The surface that the binder covers on this target, an ATP-binding protein from Streptomycetaceae, is made of a helix, the strands beside it and their connecting loops. It is rich in valine and leucine, with several arginines around the edges.

The target sequence, which may be one domain of the protein, is: MSDPRCRCTCPGATVWVTGRPLADRLAAAYALAERLFAQARRVAVLDRYDDLCADAARLGVVAEVLARNGVVVIVPCAAEGLDAVRSRHEASGTRYVEVSVTGRKSPEESASAALGRLVTHD

The starting design, a 74-residue helical minibinder, is: PSSLRRELEAIAEELRADDSPLARLALRILRFALRILARTGNRESIREIISVLQFLLRAVRRERRRRRRRRRRR

Here is the predicted structure of the unmutated complex.
């Protein structure tokens, strides 16, 4: 028997990437996505959002539905109203983490912080 | 007949006619929604996503109108 354990059964999560500036949020999101792709995870990056056209609650609905269906969803957004996003994920038991890029030295540092938060226990 | 699948496909048709970054984001979300609907049939989750897609489609339409106004300079 050579079943190496199906890696695609890992649960999804939402990673909300906050902080300033936008370019750093995007770079951190893409760095994280690349590392998750390397781990054979399904990943969706919800980028290229006009802050006026999207609010955190709407993005949170999409993110939570995708995450509870096994996708790691990365949201590079400094939108207000994260309480609604947090409450929705808590209510459904869906993993949710926030990572700020403010004050970090590199996108790789932000991605490492996010991965650390996604790891529950070893 | 599956009205949710038809609604998603109707939104997709209009989004594919637009090449904006926002339309491309909406199509990515829509493709995930179609996979979830096919795999699980979770209609309530899909209705929630459709609501967001309709909001995004309105934003795509607004941006398209702005582009057409700029092109009217002759």
């Amino acid at each position: 028997m050579s079943d190496p354990r199906c890696r695609c059964t890992c649960p999804g999560a939402t990673v909300w990437v906050t902080g300033r500036p936008l370019a750093d949020r995007l770079a951190a999101a893409y760095a994280l996505a690349e590392r998750l792709f390397a781990q054979a995870r399904r990943v969706a990056v919800l980028d290229r959002y006009d802050d006026l056209c999207a609010d955190a609650a709407r993005l949170g609905v999409v993110a939570e539905v995708l995450a509870r269906n096994g996708v790691v969803v990365i949201v590079p957004c400094a939108a207000e109203g994260l309480d609604a996003v947090r409450s929705r994920h808590e209510a459904s038991g869906t993993r949710y983490v926030e990572v700020s890029v403010t004050g970090r030295k590199s996108p790789e540092e932000s991605a490492s912080a996010a991965l650390g938060r996604l790891v529950t226990h070893d | 007949p599956s009205s949710l699948r038809r609604e998603l496909e109707a939104i997709a048709e209009e989004l594919r006619a637009d090449d904006s970054p926002l339309a491309r984001l909406a199509l990515r979300i829509l493709r995930f929604a179609l996979r979830i609907l096919a795999r699980t049939g979770n209609r309530e989750s899909i209705r929630e996503i459709i609501s967001v897609l309709q909001f995004l489609l309105r934003a795509v339409r607004r941006e398209r109108r702005r582009r057409r106004r700029r092109r009217r300079r002759r």

The binder meets the target with its second and third helices. Each trial mutates the current lead, meaning the best design so far, and is compared with it. All structures and outcomes here are computed predictions, unverified by experiment.

Trial 1. Under p.Ile49Leu/p.Leu56Met, predicted affinity for the target goes up. Both positions lie in the binder's third helix. Ile49 rests on the target's Val65 alone, whereas leucine, branching farther from the backbone, reaches Val62 as well. Met56 gives up the contact Leu56 makes with the target's Tyr49. Better coverage of the two valines is a plausible cause, though neither mutation is tested alone. Both enter the current lead.

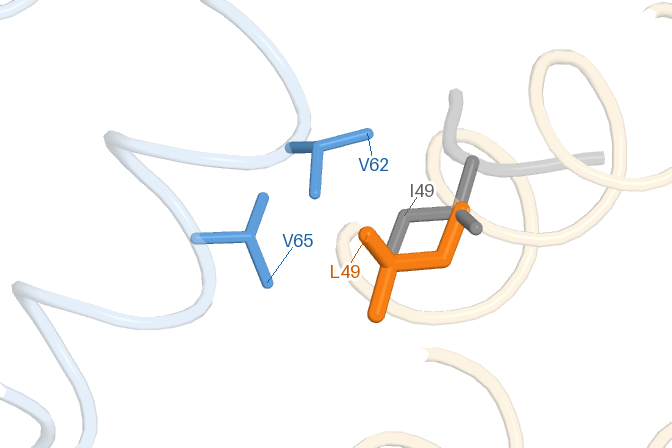
Close-up of p.Ile49Leu with target Val62 and Val65, showing the old side chain in gray, the new one in orange and target residues in blue. Only one of the repeated predictions is pictured each time, with dashes for its possible hydrogen bonds; the discussion ignores those that don't recur across predictions.

Trial 2. For p.Arg28Ala/p.Glu48Asp, modelled binding is much lower. In the second helix, alanine loses the hydrogen bond from Arg28 to the backbone of the target's Val45. In the third, Asp48 keeps the salt bridge to the target's Arg88 but, one carbon shorter than glutamate, no longer lies against Val61. Either loss could matter, and the pair is discarded.

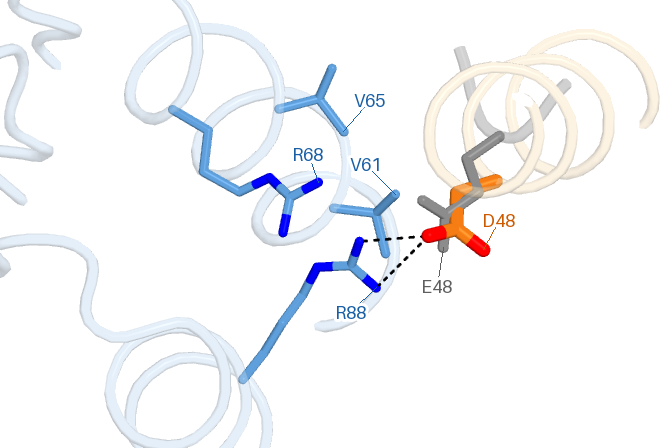
The p.Glu48Asp mutation with target Val61, Val65, Arg68 and Arg88.

Trial 3. The predicted outcome of p.Glu48Asp/p.Phe55Leu is a strongly destabilized complex. In the lead, Glu48 touches the target's Val61 and pairs with Arg88, while Phe55, in the third helix, leans on the target's Leu52 and Arg58. The variant cannot be placed reliably, so its contacts are unknown. Two setbacks now share Asp48, which casts suspicion on the shorter acid without isolating it.

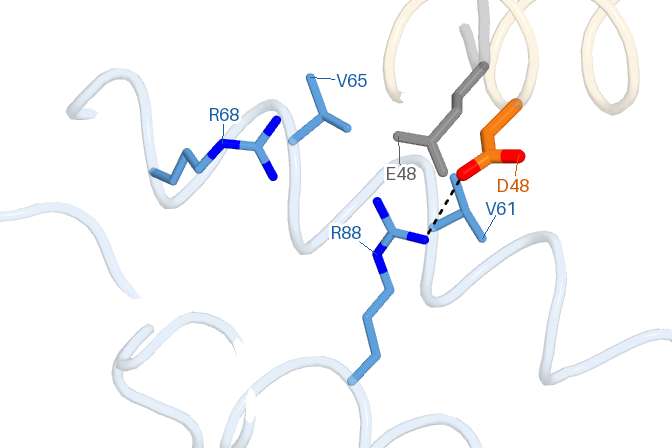
Position 48 under p.Glu48Asp, beside target Val61, Val65, Arg68 and Arg88.

Trial 4. The p.Phe32Val/p.Ile36Glu variant is predicted to lose affinity. Phe32, in the second helix, fills a hydrophobic patch formed by the target's Ala44, Leu66 and Val71; the smaller valine touches Val65 and Asn69 instead. One turn along, Glu36 trades isoleucine's contact with the target's Asn69 for a salt bridge to Arg68. The binder shifts, its Ile29 gaining target Leu66 and its Leu49 losing Val62. The new charge pair apparently cannot make up for the disturbed packing.

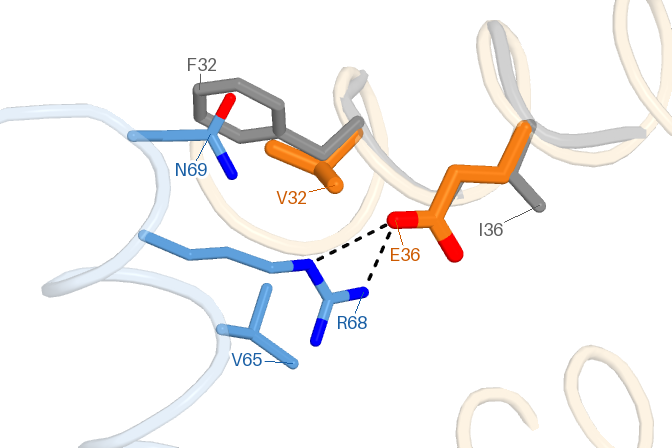
The p.Phe32Val/p.Ile36Glu mutations with target Val65, Arg68 and Asn69, the old binder laid onto the new pose.

Trial 5. Under p.Val52Tyr/p.Phe55Gln, computed affinity falls sharply. Tyr52, in the third helix, still meets the target's Val62, but brings a large ring to a spot that valine already covers. Gln55 loses phenylalanine's contact with the target's Leu52 and only grazes Arg58. Crowding at one position or lost packing at the other could be responsible.

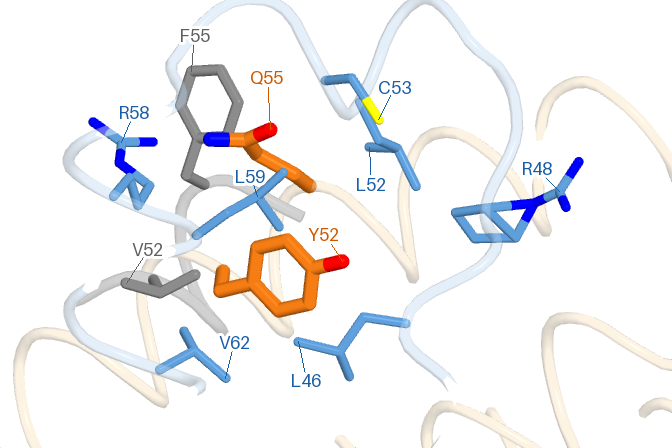
The p.Val52Tyr/p.Phe55Gln mutations with nearby target residues, including Leu52, Arg58 and Val62.

Trial 6. For p.Glu13Arg/p.Asp18His, predicted binding is about steady. Position 13 is in the first helix and position 18 in the following loop, and neither holds on to the target before or after. The binder's Glu48 comes near the like-charged target Glu64, at no evident cost. The lead is unchanged.

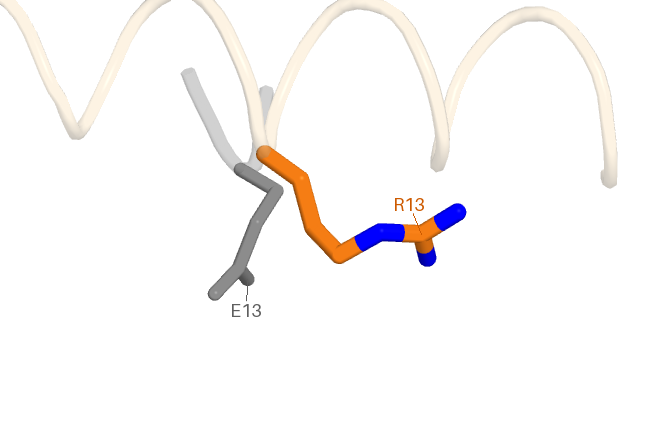
Close-up of p.Glu13Arg, with no target residue near enough to draw.

Trial 7. In the model, p.Ile36Asn/p.Glu48Tyr greatly destabilizes the complex. Asparagine puts a polar amide where Ile36 lies against the target's Asn69. Tyrosine removes the charge with which Glu48 pairs with the target's Arg88, and adds bulk near Val61. No dependable binding pose emerges, so the damage cannot be traced to either mutation.

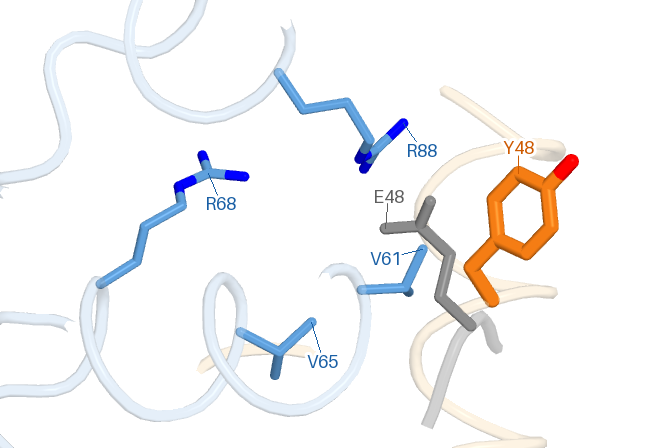
The p.Glu48Tyr mutation with target Val61, Val65, Arg68 and Arg88.

Trial 8. The p.Val52Tyr variant loses much of its predicted affinity. Tyrosine keeps valine's contact with the target's Val62 and adds Arg58, but the binder's Ile29 comes away from Val62. The ring is probably too large for the space, disturbing its neighbour's fit. Since this mutation is so costly alone, it could account for trial 5 without any harm from Gln55.

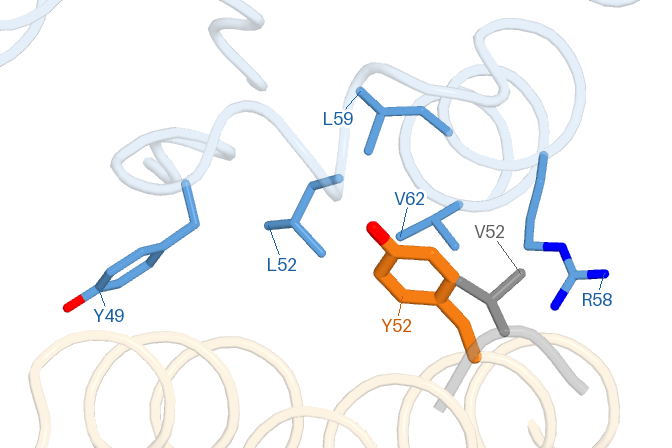
Close-up of p.Val52Tyr with target Tyr49, Leu52, Arg58, Leu59 and Val62.

Trial 9. Under p.Pro21Ala/p.Glu48Asn, expected affinity drops steeply. Pro21, at the start of the second helix, only brushes the target's Arg48. The binder's Glu48 has more to lose, since asparagine has neither its charge for target Arg88 nor its reach toward Val61. The model finds no convincing placement for the variant. Four different pairs that replace Glu48 have now fared badly, suggesting that both length and charge matter there.

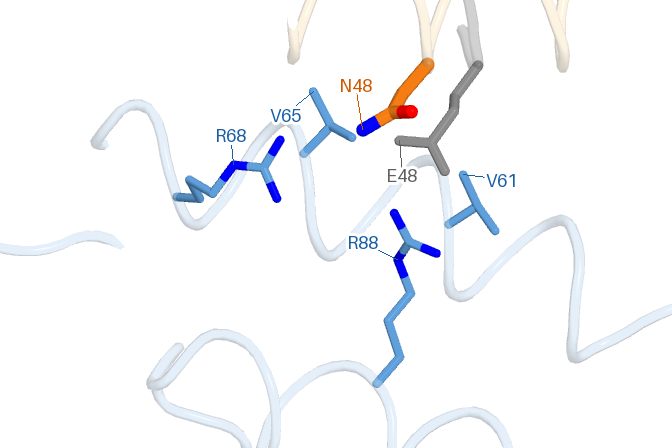
The p.Glu48Asn mutation with target Val61, Val65, Arg68 and Arg88.

Trial 10. For p.Leu25Glu/p.Leu49Phe, computed binding is far lower. In the lead, Leu25 of the second helix sits against the target's Leu46 and Tyr49, and the binder's Leu49 covers target Val62 and Val65. The variant's position on the target is too uncertain to read. Burying a charge at 25 or forcing in a ring at 49 could each upset these hydrophobic contacts.

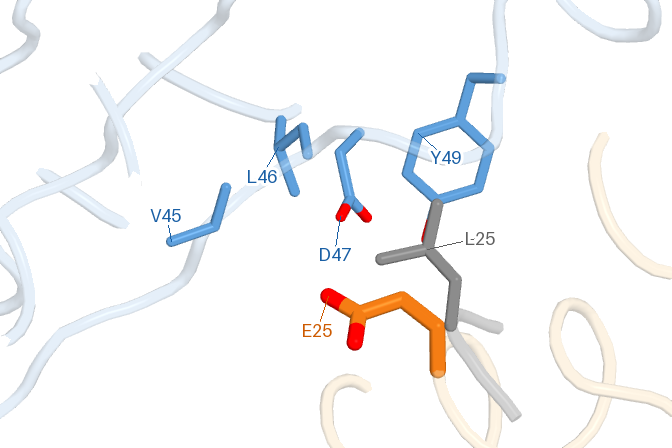
The p.Leu25Glu mutation with target Val45, Leu46, Asp47 and Tyr49.

Trial 11. The predicted outcome of p.Arg35Asp/p.Phe55Glu is a more stable complex. Arg35, in the second helix, sits close to the target's Arg42, positive against positive, and aspartate turns that repulsion into a salt bridge. Glu55 exchanges phenylalanine's packing on the target's Leu52 and Arg58 for a salt bridge to Arg58. Matching the target's charges probably explains the gain, though each mutation's share is unknown. Both join the current lead.

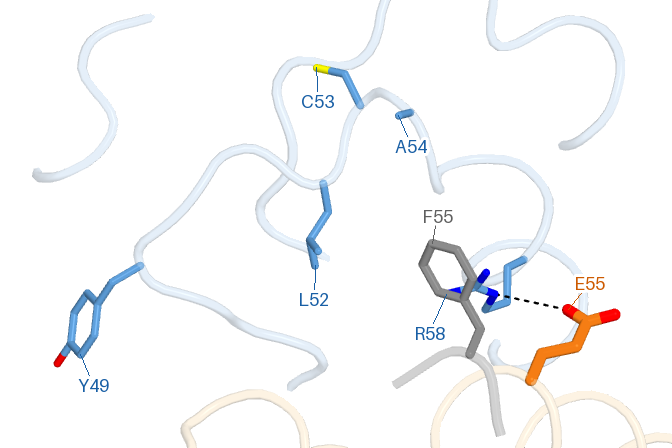
The p.Phe55Glu mutation with target Tyr49, Leu52, Cys53, Ala54 and Arg58.

Trial 12. The p.Leu49Met variant is predicted to lose a great deal of affinity. Methionine keeps the target's Val62 and Val65 and reaches Leu66 too, while the binder's Met56 picks up target Leu52. However, the binder's Asn42 and Ser45 both lose hydrogen bonds to the target's Asn69, and its Glu48 leaves Val65. The longer side chain seems to win its extra contact at the expense of the surrounding interface, and leucine stays.

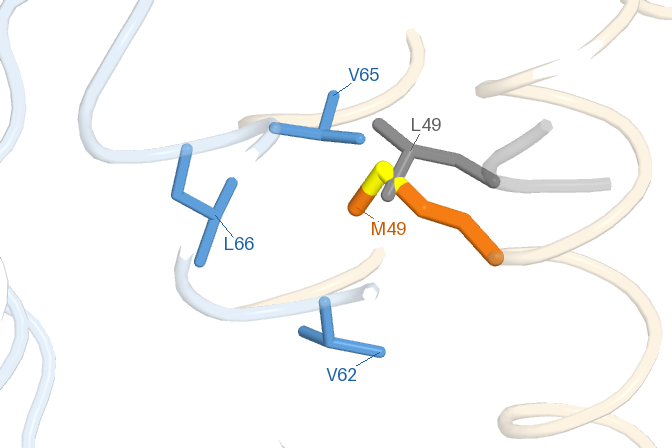
Close-up of p.Leu49Met with target Val62, Val65 and Leu66.

Trial 13. Under p.Phe32Tyr, modelled affinity goes down heavily. The ring still lies on the target's Ala44, Leu66 and Val71, and its packing against Val43 becomes a hydrogen bond to that residue's backbone. These contacts alone do not explain so large a fall. One possibility is that stripping water from the hydroxyl and fitting it into a hydrophobic site costs more than the bond repays.

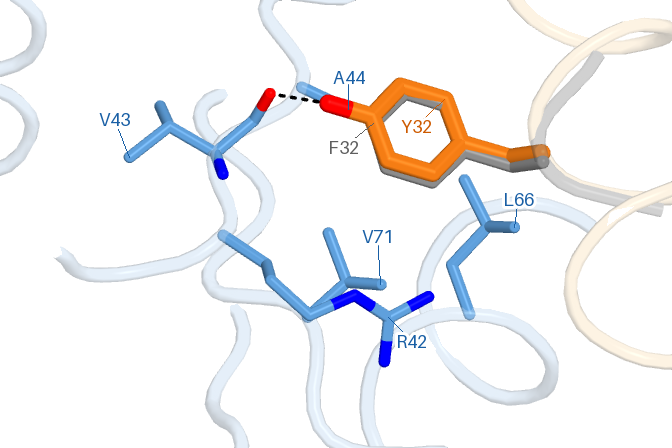
Close-up of p.Phe32Tyr with target Arg42, Val43, Ala44, Leu66 and Val71.

Trial 14. For p.Arg28Thr, predicted binding is higher. Arg28 forms a salt bridge with the target's Asp47 in the lead, whereas threonine makes only glancing contact with Val45. The contacts offer no clear reason for the gain, but the long, flexible arginine is evidently dispensable, which further implicates Asp48 in trial 2. Thr28 is carried into the current lead.

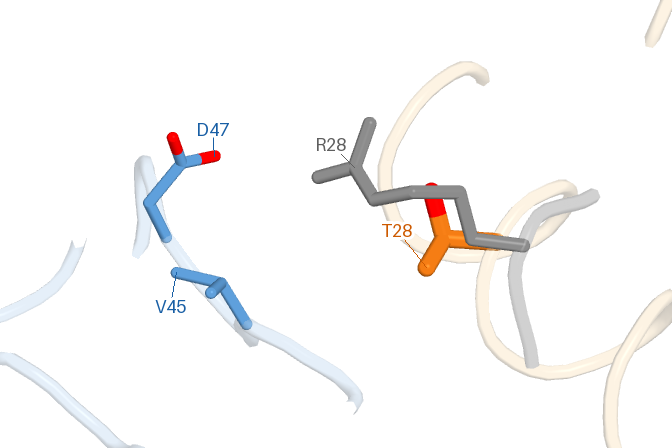
Close-up of p.Arg28Thr with target Val45 and Asp47.

Trial 15. In the prediction, p.Glu14Ala/p.Ile46Val leaves the complex essentially unchanged. The binder's positions 14, in the first helix, and 46, in the third, have no lasting contact with the target in either form. Trimming them removes nothing from the interface, and the pair is not adopted.

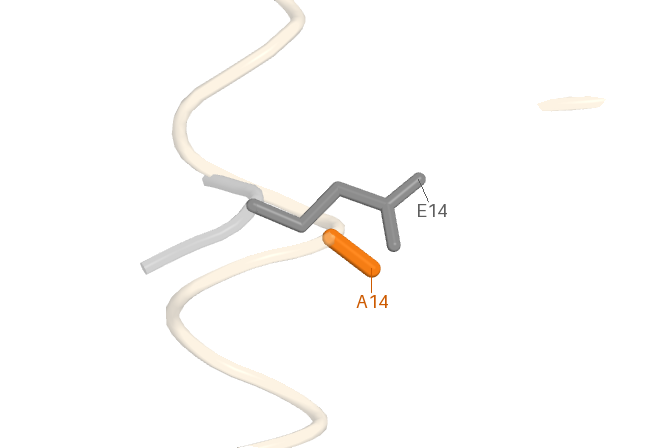
Close-up of p.Glu14Ala, with no target residue within drawing range.

Trial 16. The p.Glu7Gln variant roughly keeps its predicted affinity. Swapping an acid for its amide removes a charge from the first helix, but neither side chain engages the target. The lead retains Glu7.

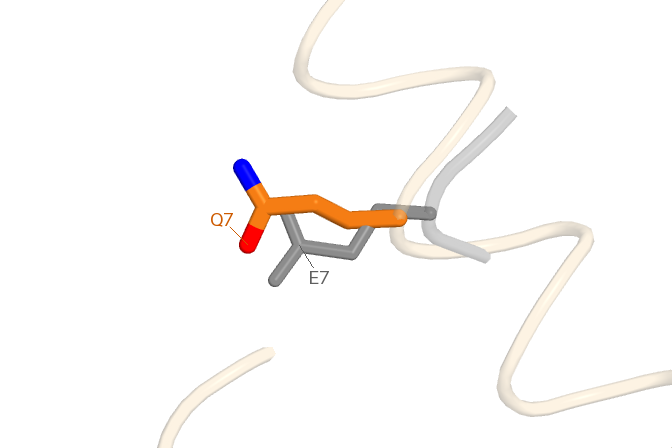
Close-up of p.Glu7Gln, with no target residue close enough to show.

Trial 17. Under p.Ile36Leu, computed affinity goes down. Ile36 now touches both Leu66 and Asn69 of the target, while leucine keeps only Asn69. The two side chains are isomers, so shape is the likely cause: branching next to the backbone seems to place isoleucine better against target Leu66. Ile36 remains.

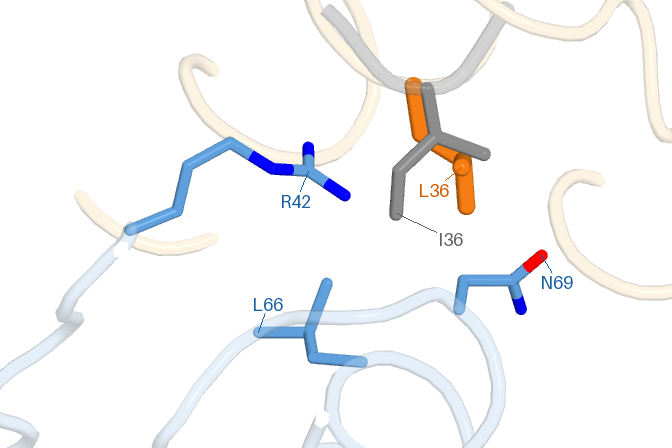
Close-up of p.Ile36Leu with target Arg42, Leu66 and Asn69.

Trial 18. For p.Pro21Ile/p.Leu49Val, expected binding is lower. Ile21 sits more firmly on the target's Arg48 than proline does, but Val49 holds only target Val65 and loses Val62. The binder shifts and makes new contacts, including its Leu22 with target Leu52, while its Ser45 loses the hydrogen bond to Asn69 and its Arg39 comes off target Arg42. Valine may be too short to span the two target valines, although Ile21 could also contribute.

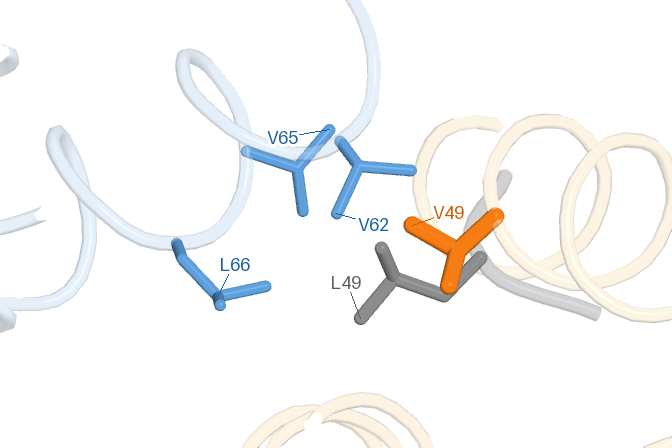
The p.Leu49Val mutation with target Val62, Val65 and Leu66.

Trial 19. The modelled outcome of p.Leu22Asp/p.Arg66Glu is a complex of about the same stability. Leu22, early in the second helix, has no stable target contact, and aspartate there gains a salt bridge to the target's Arg48. The binder's position 66, far along the third helix, stays clear of the target throughout. An exposed ion pair competes with water, which may be why this one adds nothing evident. Neither mutation is kept.

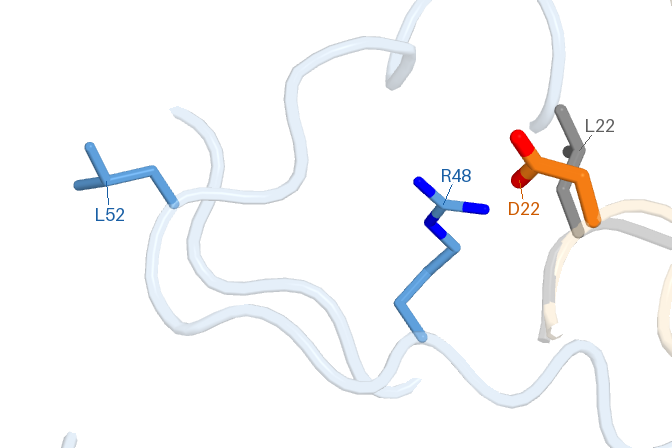
The p.Leu22Asp mutation with target Arg48 and Leu52.

The best design overall is the lead from trial 14, carrying p.Arg28Thr/p.Arg35Asp/p.Ile49Leu/p.Phe55Glu/p.Leu56Met. Its interface is modelled with confidence, and it is predicted to bind far better than the starting design.

Its sequence is: PSSLRRELEAIAEELRADDSPLARLALTILRFALDILARTGNRESIRELISVLQEMLRAVRRERRRRRRRRRRR

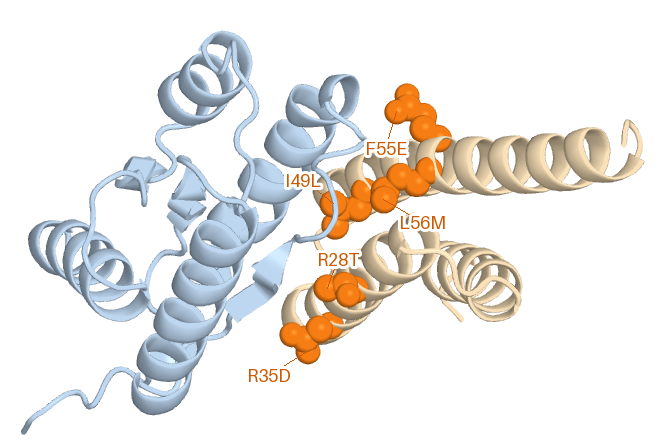
The whole final complex, with the target in pale blue, the binder in pale orange and side chains that differ from the start as orange spheres.

For this target, the predictions favor a closely fitted hydrophobic centre. The binder's Phe32 covers target Val43, Ala44, Leu66 and Val71, and its Ile36 meets Leu66 and Asn69. Its Leu49 spans target Val62 and Val65, its Ile29 and Val52 also rest on Val62, and its Leu25 lies on Leu46. Small departures are costly in the model: tyrosine at 32 or 52, leucine at 36 and methionine at 49 each weaken predicted binding on their own, even where they add a contact.

Around that centre, the predictions favor acids facing the target's arginines: Asp35 for Arg42, Glu55 for Arg58, and Glu48 for Arg68 and Arg88. Glu48 also lies against target Val65 and appears worth preserving, although it is only ever replaced alongside another residue. The hydrogen bonds from the binder's Asn42 and Ser45 to target Asn69 also look worth protecting, and threonine is preferred to arginine at binder position 28. The changes to avoid are those that crowd the centre, shrink its side chains or bring polar groups into it, while the mutations tried away from the interface make little predicted difference.